Minibinder variants against an Azospirillum ribbon-helix-helix protein

A phenylalanine, flanked along its helix by valine, isoleucine and arginine side chains, marked the site on the target, a ribbon-helix-helix domain-containing protein from Azospirillum. All structures and binding changes described here came from a model's predictions for each variant, and none was measured.

Target sequence: MAGRQGNKEGPVLVCRNVKVSGRRTSLRMEPYIWDSLKEICEREGLTLNDICTQIDQRRGEANLTASIRVFIVSYFRNAIGIRGFSEDGPSSILRKAMDDAIPPFD

Starting binder sequence: SEEEAEEEEFARLAYAAARAMRGLYLNREKVTERQRRLAGRAFRRLKAYLDAKDAVDRDPGNGRLFRRLKRRARRLRKILREVEAVVEALQ

Predicted complex (target, then binder):
Amino acid sequence: MAGRQGNKEGPVLVCRNVKVSGRRTSLRMEPYIWDSLKEICEREGLTLNDICTQIDQRRGEANLTASIRVFIVSYFRNAIGIRGFSEDGPSSILRKAMDDAIPPFD
Amino acid sequence: SEEEAEEEEFARLAYAAARAMRGLYLNREKVTERQRRLAGRAFRRLKAYLDAKDAVDRDPGNGRLFRRLKRRARRLRKILREVEAVVEALQ
């Protein structure tokens, strides 16, 4: 699990294997990002693999871990207005966040 | 290198934005309408920064695009400090 972290200052990155679009992929991200994804997965009833696959399929040439971070920003930004948005179900927040965070380029 | 430094800054800003926005969400019952508007502005500045980053990546020798990227990075960093201050006050 733990990646090789030196004694230098900087965020501690945690390495985890996830299955993204049918491929085993190794991702290195901050624990805060992993915790955020776990929270979103629980709310949406999806697995890490599912959410990462949806992001991967939309990102085009963008870096996957960077795309994940932008998606998290969008998700929580949309979820802040939960009282002002429909509470029809978790998938509406997810869909809006994906559309806002990872739009088709050009 | 300049390219490595810019990629490191991109990662830092994206992480900071994610952390700040999740912080607001975790305290969402205390977030005012003014603070929701701040969050929306922060997200729009993030998207503008990402657009500038993409433009530089597609035309790396263009000094005008690079200056735009730096300006947008400064504006994003400034608004993220505002959001972070809000989160800290709500915690």

The binder faced the site with its first two helices, and its M21, R22 and Y25 gathered around that phenylalanine, target F76. Each step made one mutation in the running best, initially the starting design.

The first step, F43→R in helix 2, was predicted to impair binding. The phenylalanine had rested against target V73, S74, R77 and D100, whereas the arginine met only R77. Lost packing and repulsion between the positive charges probably both contributed.

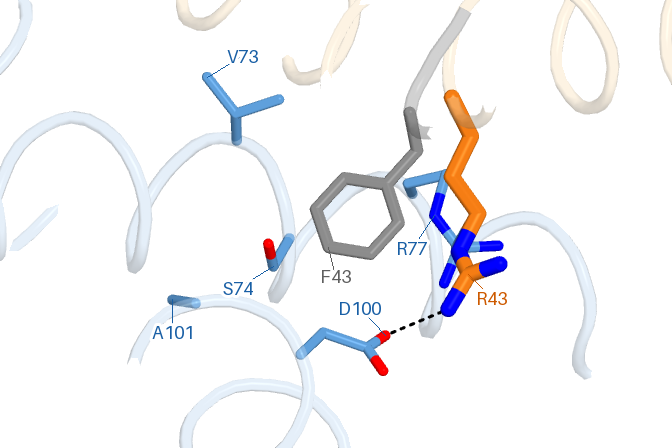
F43→R near target V73, S74, R77 and D100, with the old side chain gray, the new one orange and target residues blue. The close-ups each come from a single predicted structure, whose polar contacts are dashed; the description keeps to bonds found in a majority of the models.

Y15→F in helix 1 left predicted affinity about the same and was not kept. The ring still lay against target E30 and I33 and also reached Y32, suggesting that the hydroxyl contributed little.

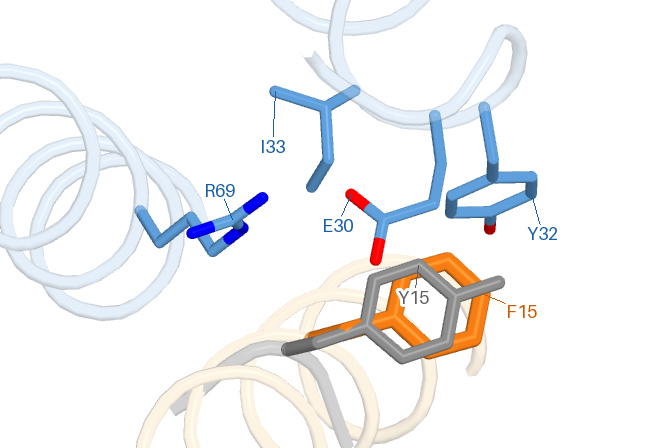
Y15→F beside target E30, Y32 and I33.

With R22→L in helix 1, the binder was predicted to bind more weakly. The arginine had formed a salt bridge with target E39, hydrogen-bonded to Y32 and S36, and leaned on F76. Leucine retained only the F76 contact, while binder M21 lost its own contact with that ring.

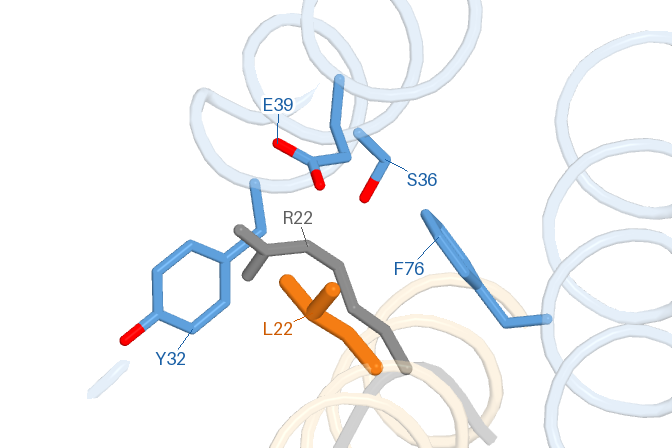
R22→L among target Y32, S36, E39 and F76.

R22→I made little difference to predicted binding, so arginine stayed. Isoleucine also gave up the polar bonds, but it fitted against target Y32, I72 and F76. This broader nonpolar contact may have compensated in a way that leucine's could not.

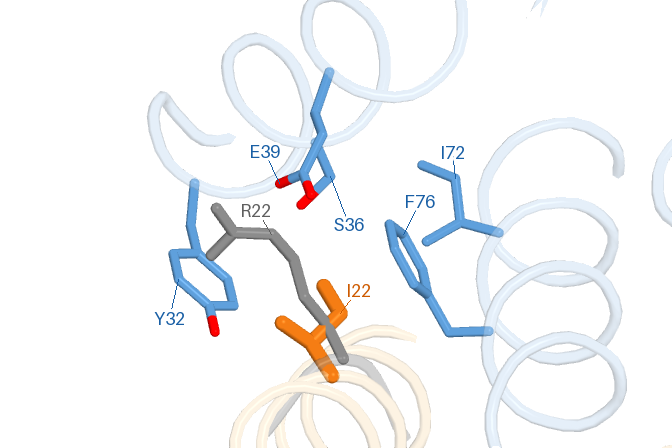
R22→I among target Y32, E39, I72 and F76.

Predicted affinity decreased with A39→D in helix 2. The alanine had only grazed target R77 and I80. Aspartate made a salt bridge with R77, but binder A17, L24 and F43 lost contact with target V73, I80 and S74, respectively. Accommodating the charge pair apparently cost more than it returned.

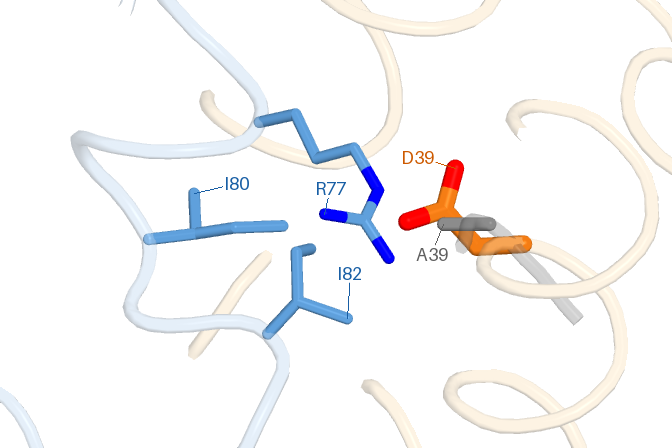
A39→D next to target R77 and I80.

F43→S was predicted to diminish binding. Serine only brushed target V73 and R77, leaving most of the ring's former patch uncovered. Since a small neutral residue impaired predicted binding as arginine had, the phenylalanine's packing seemed valuable in itself.

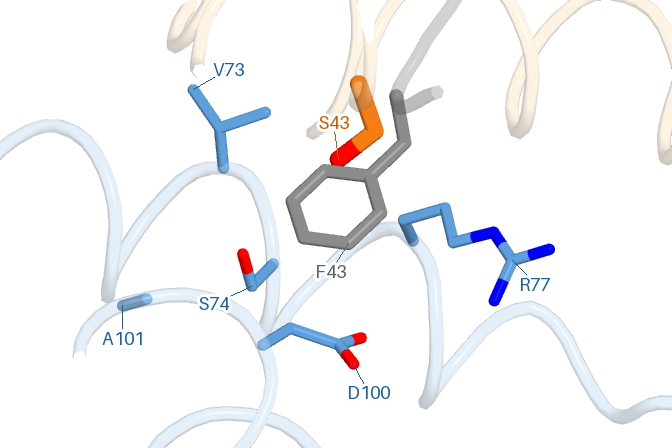
F43→S facing target V73, S74, R77 and D100.

R36→W in helix 2 was predicted to improve binding and became the running best. The arginine had touched target I80 and hydrogen-bonded to its backbone. Tryptophan spread across target R77, I80, G81, F85 and S86, with hydrogen bonding to R77. The binder also shifted, bringing its V31 onto target I80 and its E33 onto target F85, though some helix 1 contacts lapsed. The broad indole ring probably helped by covering surface that arginine had left open.

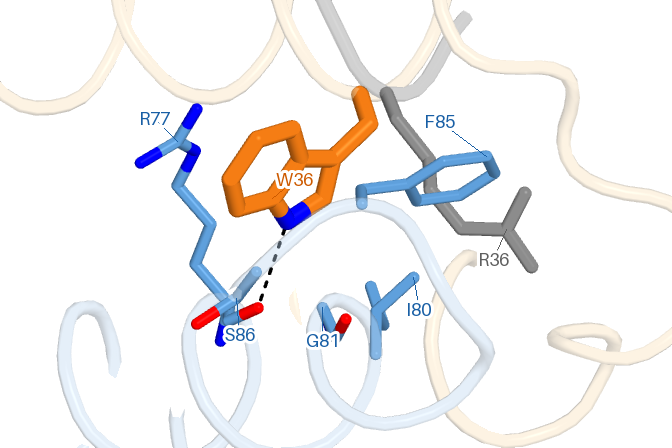
R36→W with target R77, I80, G81, F85 and S86.

On that background, E29→D at the end of helix 1 had no appreciable effect on predicted affinity and was set aside. Both acids only skimmed target R83, so shortening the side chain presumably had little to disturb.

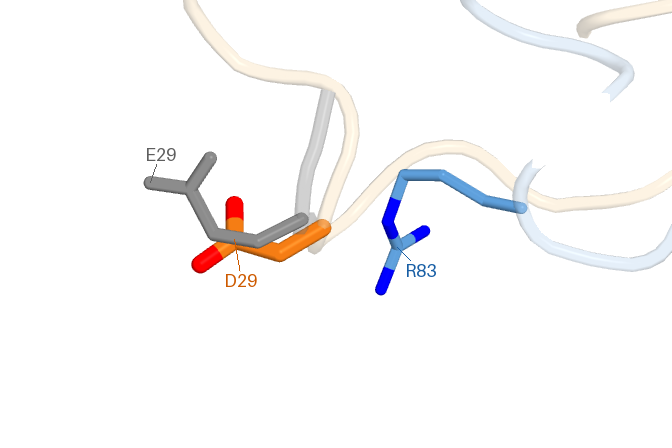
E29→D near target R83.

Y25→I in helix 1 was predicted to impair binding severely. The tyrosine had lain against target F76, A79 and I80 and hydrogen-bonded to target R43. The variant could not be placed reliably, so its contacts were unknown. A shorter, branched side chain without a hydroxyl probably could not serve both the nonpolar patch and the arginine.

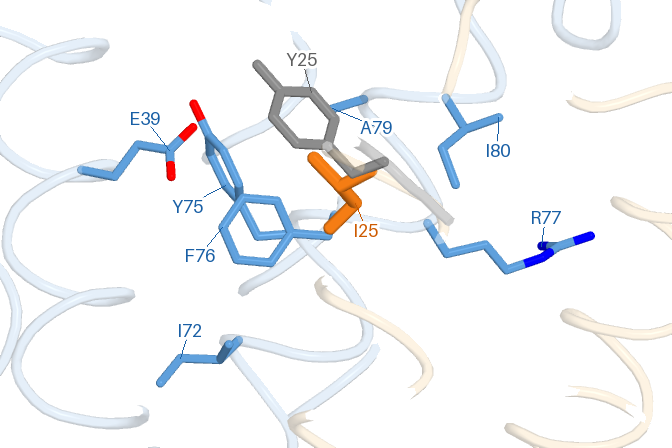
Y25→I, with the variant overlaid on the earlier design's pose, near target F76, A79 and I80.

Predicted binding held steady with R12→K in helix 1, which was not adopted. The arginine had made glancing contact with target P11 and the lysine made none consistently, as would suit a peripheral position.

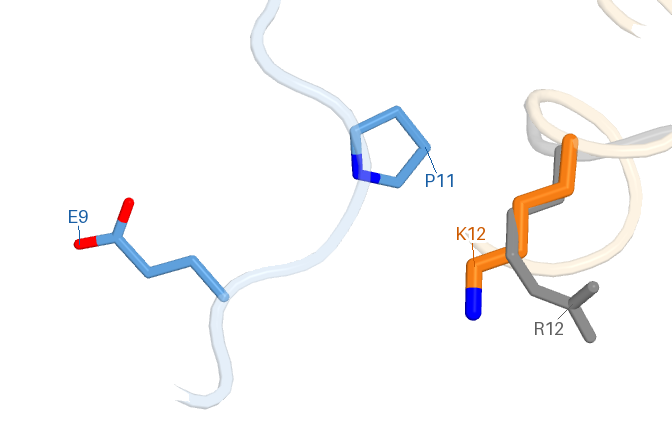
R12→K near target E9 and P11.

Y15→V was predicted to boost binding and joined W36 in the running best. The tyrosine had by then been touching target E30 and Y32, and valine added I33. Binder F10, A18 and L24 gained contact with target R69, Y32 and I80, respectively, while binder R22 let go of Y32. Phenylalanine had earlier reached the same residues as valine without benefit, so the gain may have come from a smaller side chain letting the helix settle.

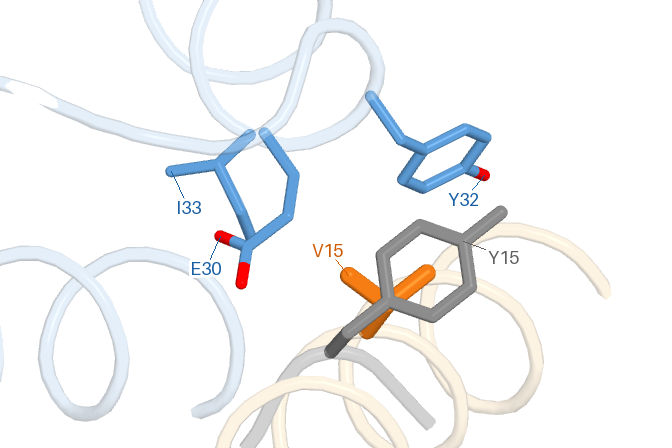
Y15→V beside target E30, Y32 and I33.

E8→T, early in helix 1, left predicted affinity essentially unchanged and was not retained. The glutamate had rested on target P11, while threonine scarcely reached G10. Binder A11 picked up contact with the proline, perhaps offsetting the loss.

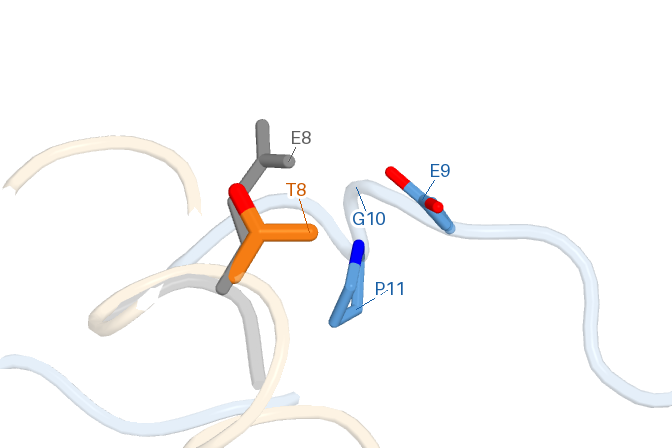
E8→T by target E9, G10 and P11.

With A39→E, predicted affinity decreased sharply. In the running best the alanine sat directly against target R77, and the glutamate variant yielded no dependable arrangement of the complex. Together with the aspartate result, this suggested that the position suited a small neutral residue better than an acid, despite the positive charge nearby.

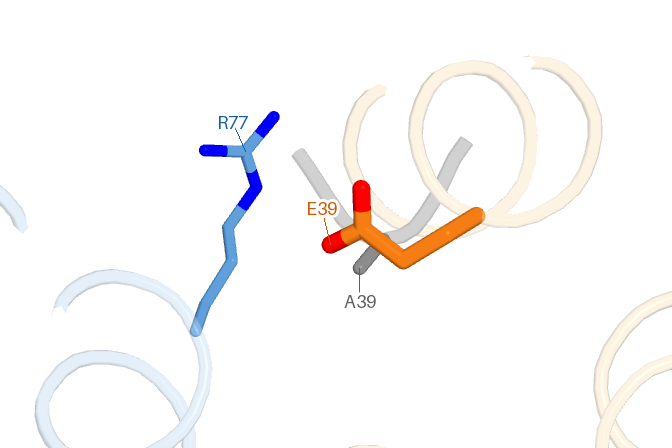
A39→E next to target R77.

The M21→W variant was predicted to bind far more weakly. From helix 1, the methionine had nestled among target V73, F76 and R77. Tryptophan lost F76, the binder moved, and its L24 and V31 came away from target I80. The rigid ring was probably too bulky for a space that flexible methionine could fill.

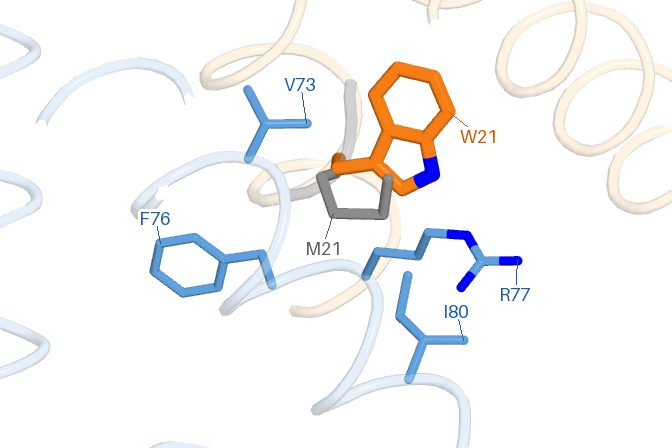
M21→W among target V73, F76, R77 and I80.

L50→S in helix 2 was predicted to improve binding and was carried forward with V15 and W36. The leucine had pressed on target V70, whereas serine made only faint contact with A66 and V70, which did not itself explain the gain. Adjustments elsewhere may have mattered: binder A17 regained target V73, binder F43 reached target A101, and binder K47 moved its hydrogen bond from the backbone of target D100 to that of A101.

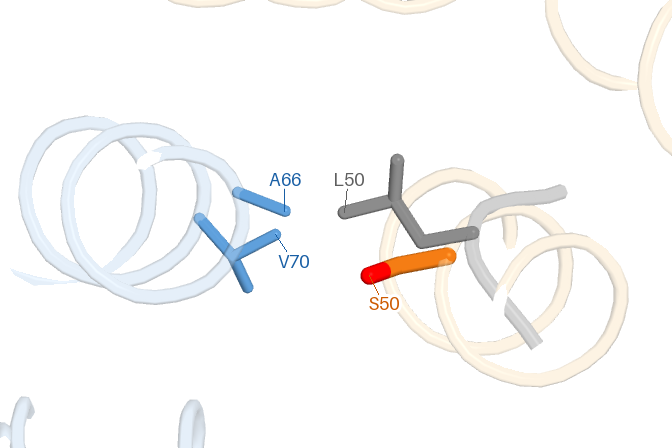
L50→S opposite target A66 and V70.

A17→V in helix 1 was predicted to bind about as tightly as the running best, and alanine remained. Both side chains met target V73, so the extra methyl groups appeared to be tolerated without finding a new partner.

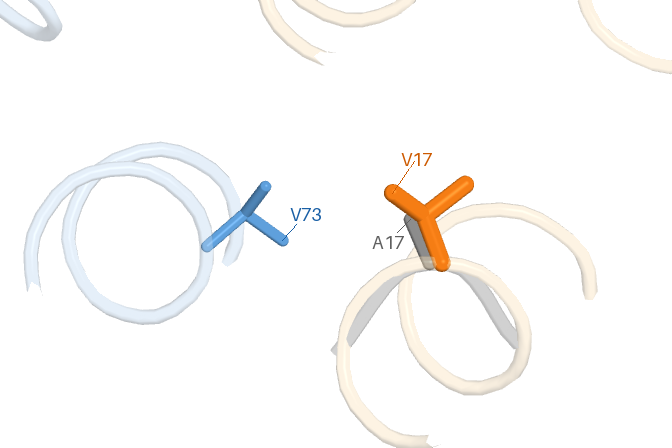
A17→V opposite target V73.

E8→S produced no clear change in predicted binding and was not kept. Serine gave up the glutamate's contact with target P11 and found no lasting replacement. As with threonine, this implied that little depended on that contact.

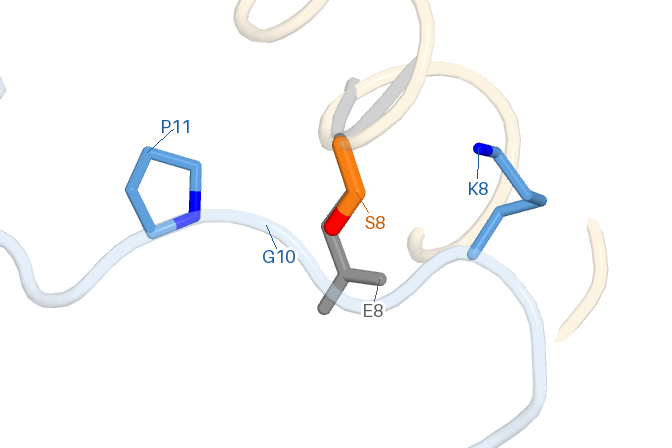
E8→S by target K8, G10 and P11.

The best design overall combined Y15→V, R36→W and L50→S. It had a confidently modelled interface and was predicted to bind far more tightly than the start.

Final binder sequence: SEEEAEEEEFARLAVAAARAMRGLYLNREKVTERQWRLAGRAFRRLKAYSDAKDAVDRDPGNGRLFRRLKRRARRLRKILREVEAVVEALQ

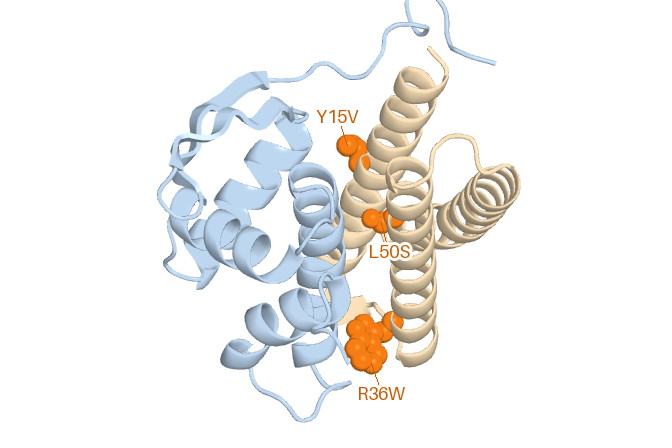
The final complex, with the target pale blue, the binder pale orange and the side chains changed from the start as orange spheres.

Taken together, the predictions favored nonpolar coverage of the target helix from V70 to I80, with side chain size matched to each position. On the binder, that meant flexible methionine at 21, tyrosine at 25 to span target F76 and R43, tryptophan at 36 to extend toward target F85, and phenylalanine at 43 over target V73 and S74. Binder position 22 accepted either arginine, paired with target E39, or isoleucine with its wider packing, but leucine was disfavored.

Around that core, the predictions favored small binder residues: valine at 15, alanine at 39 and serine at 50. Positions 8, 12, 17 and 29 were indifferent to the mutations tried. The changes to avoid, by the same predictions, were removing the aromatic rings at 25 or 43, crowding 21 with tryptophan, and placing an acid at 39 opposite target R77.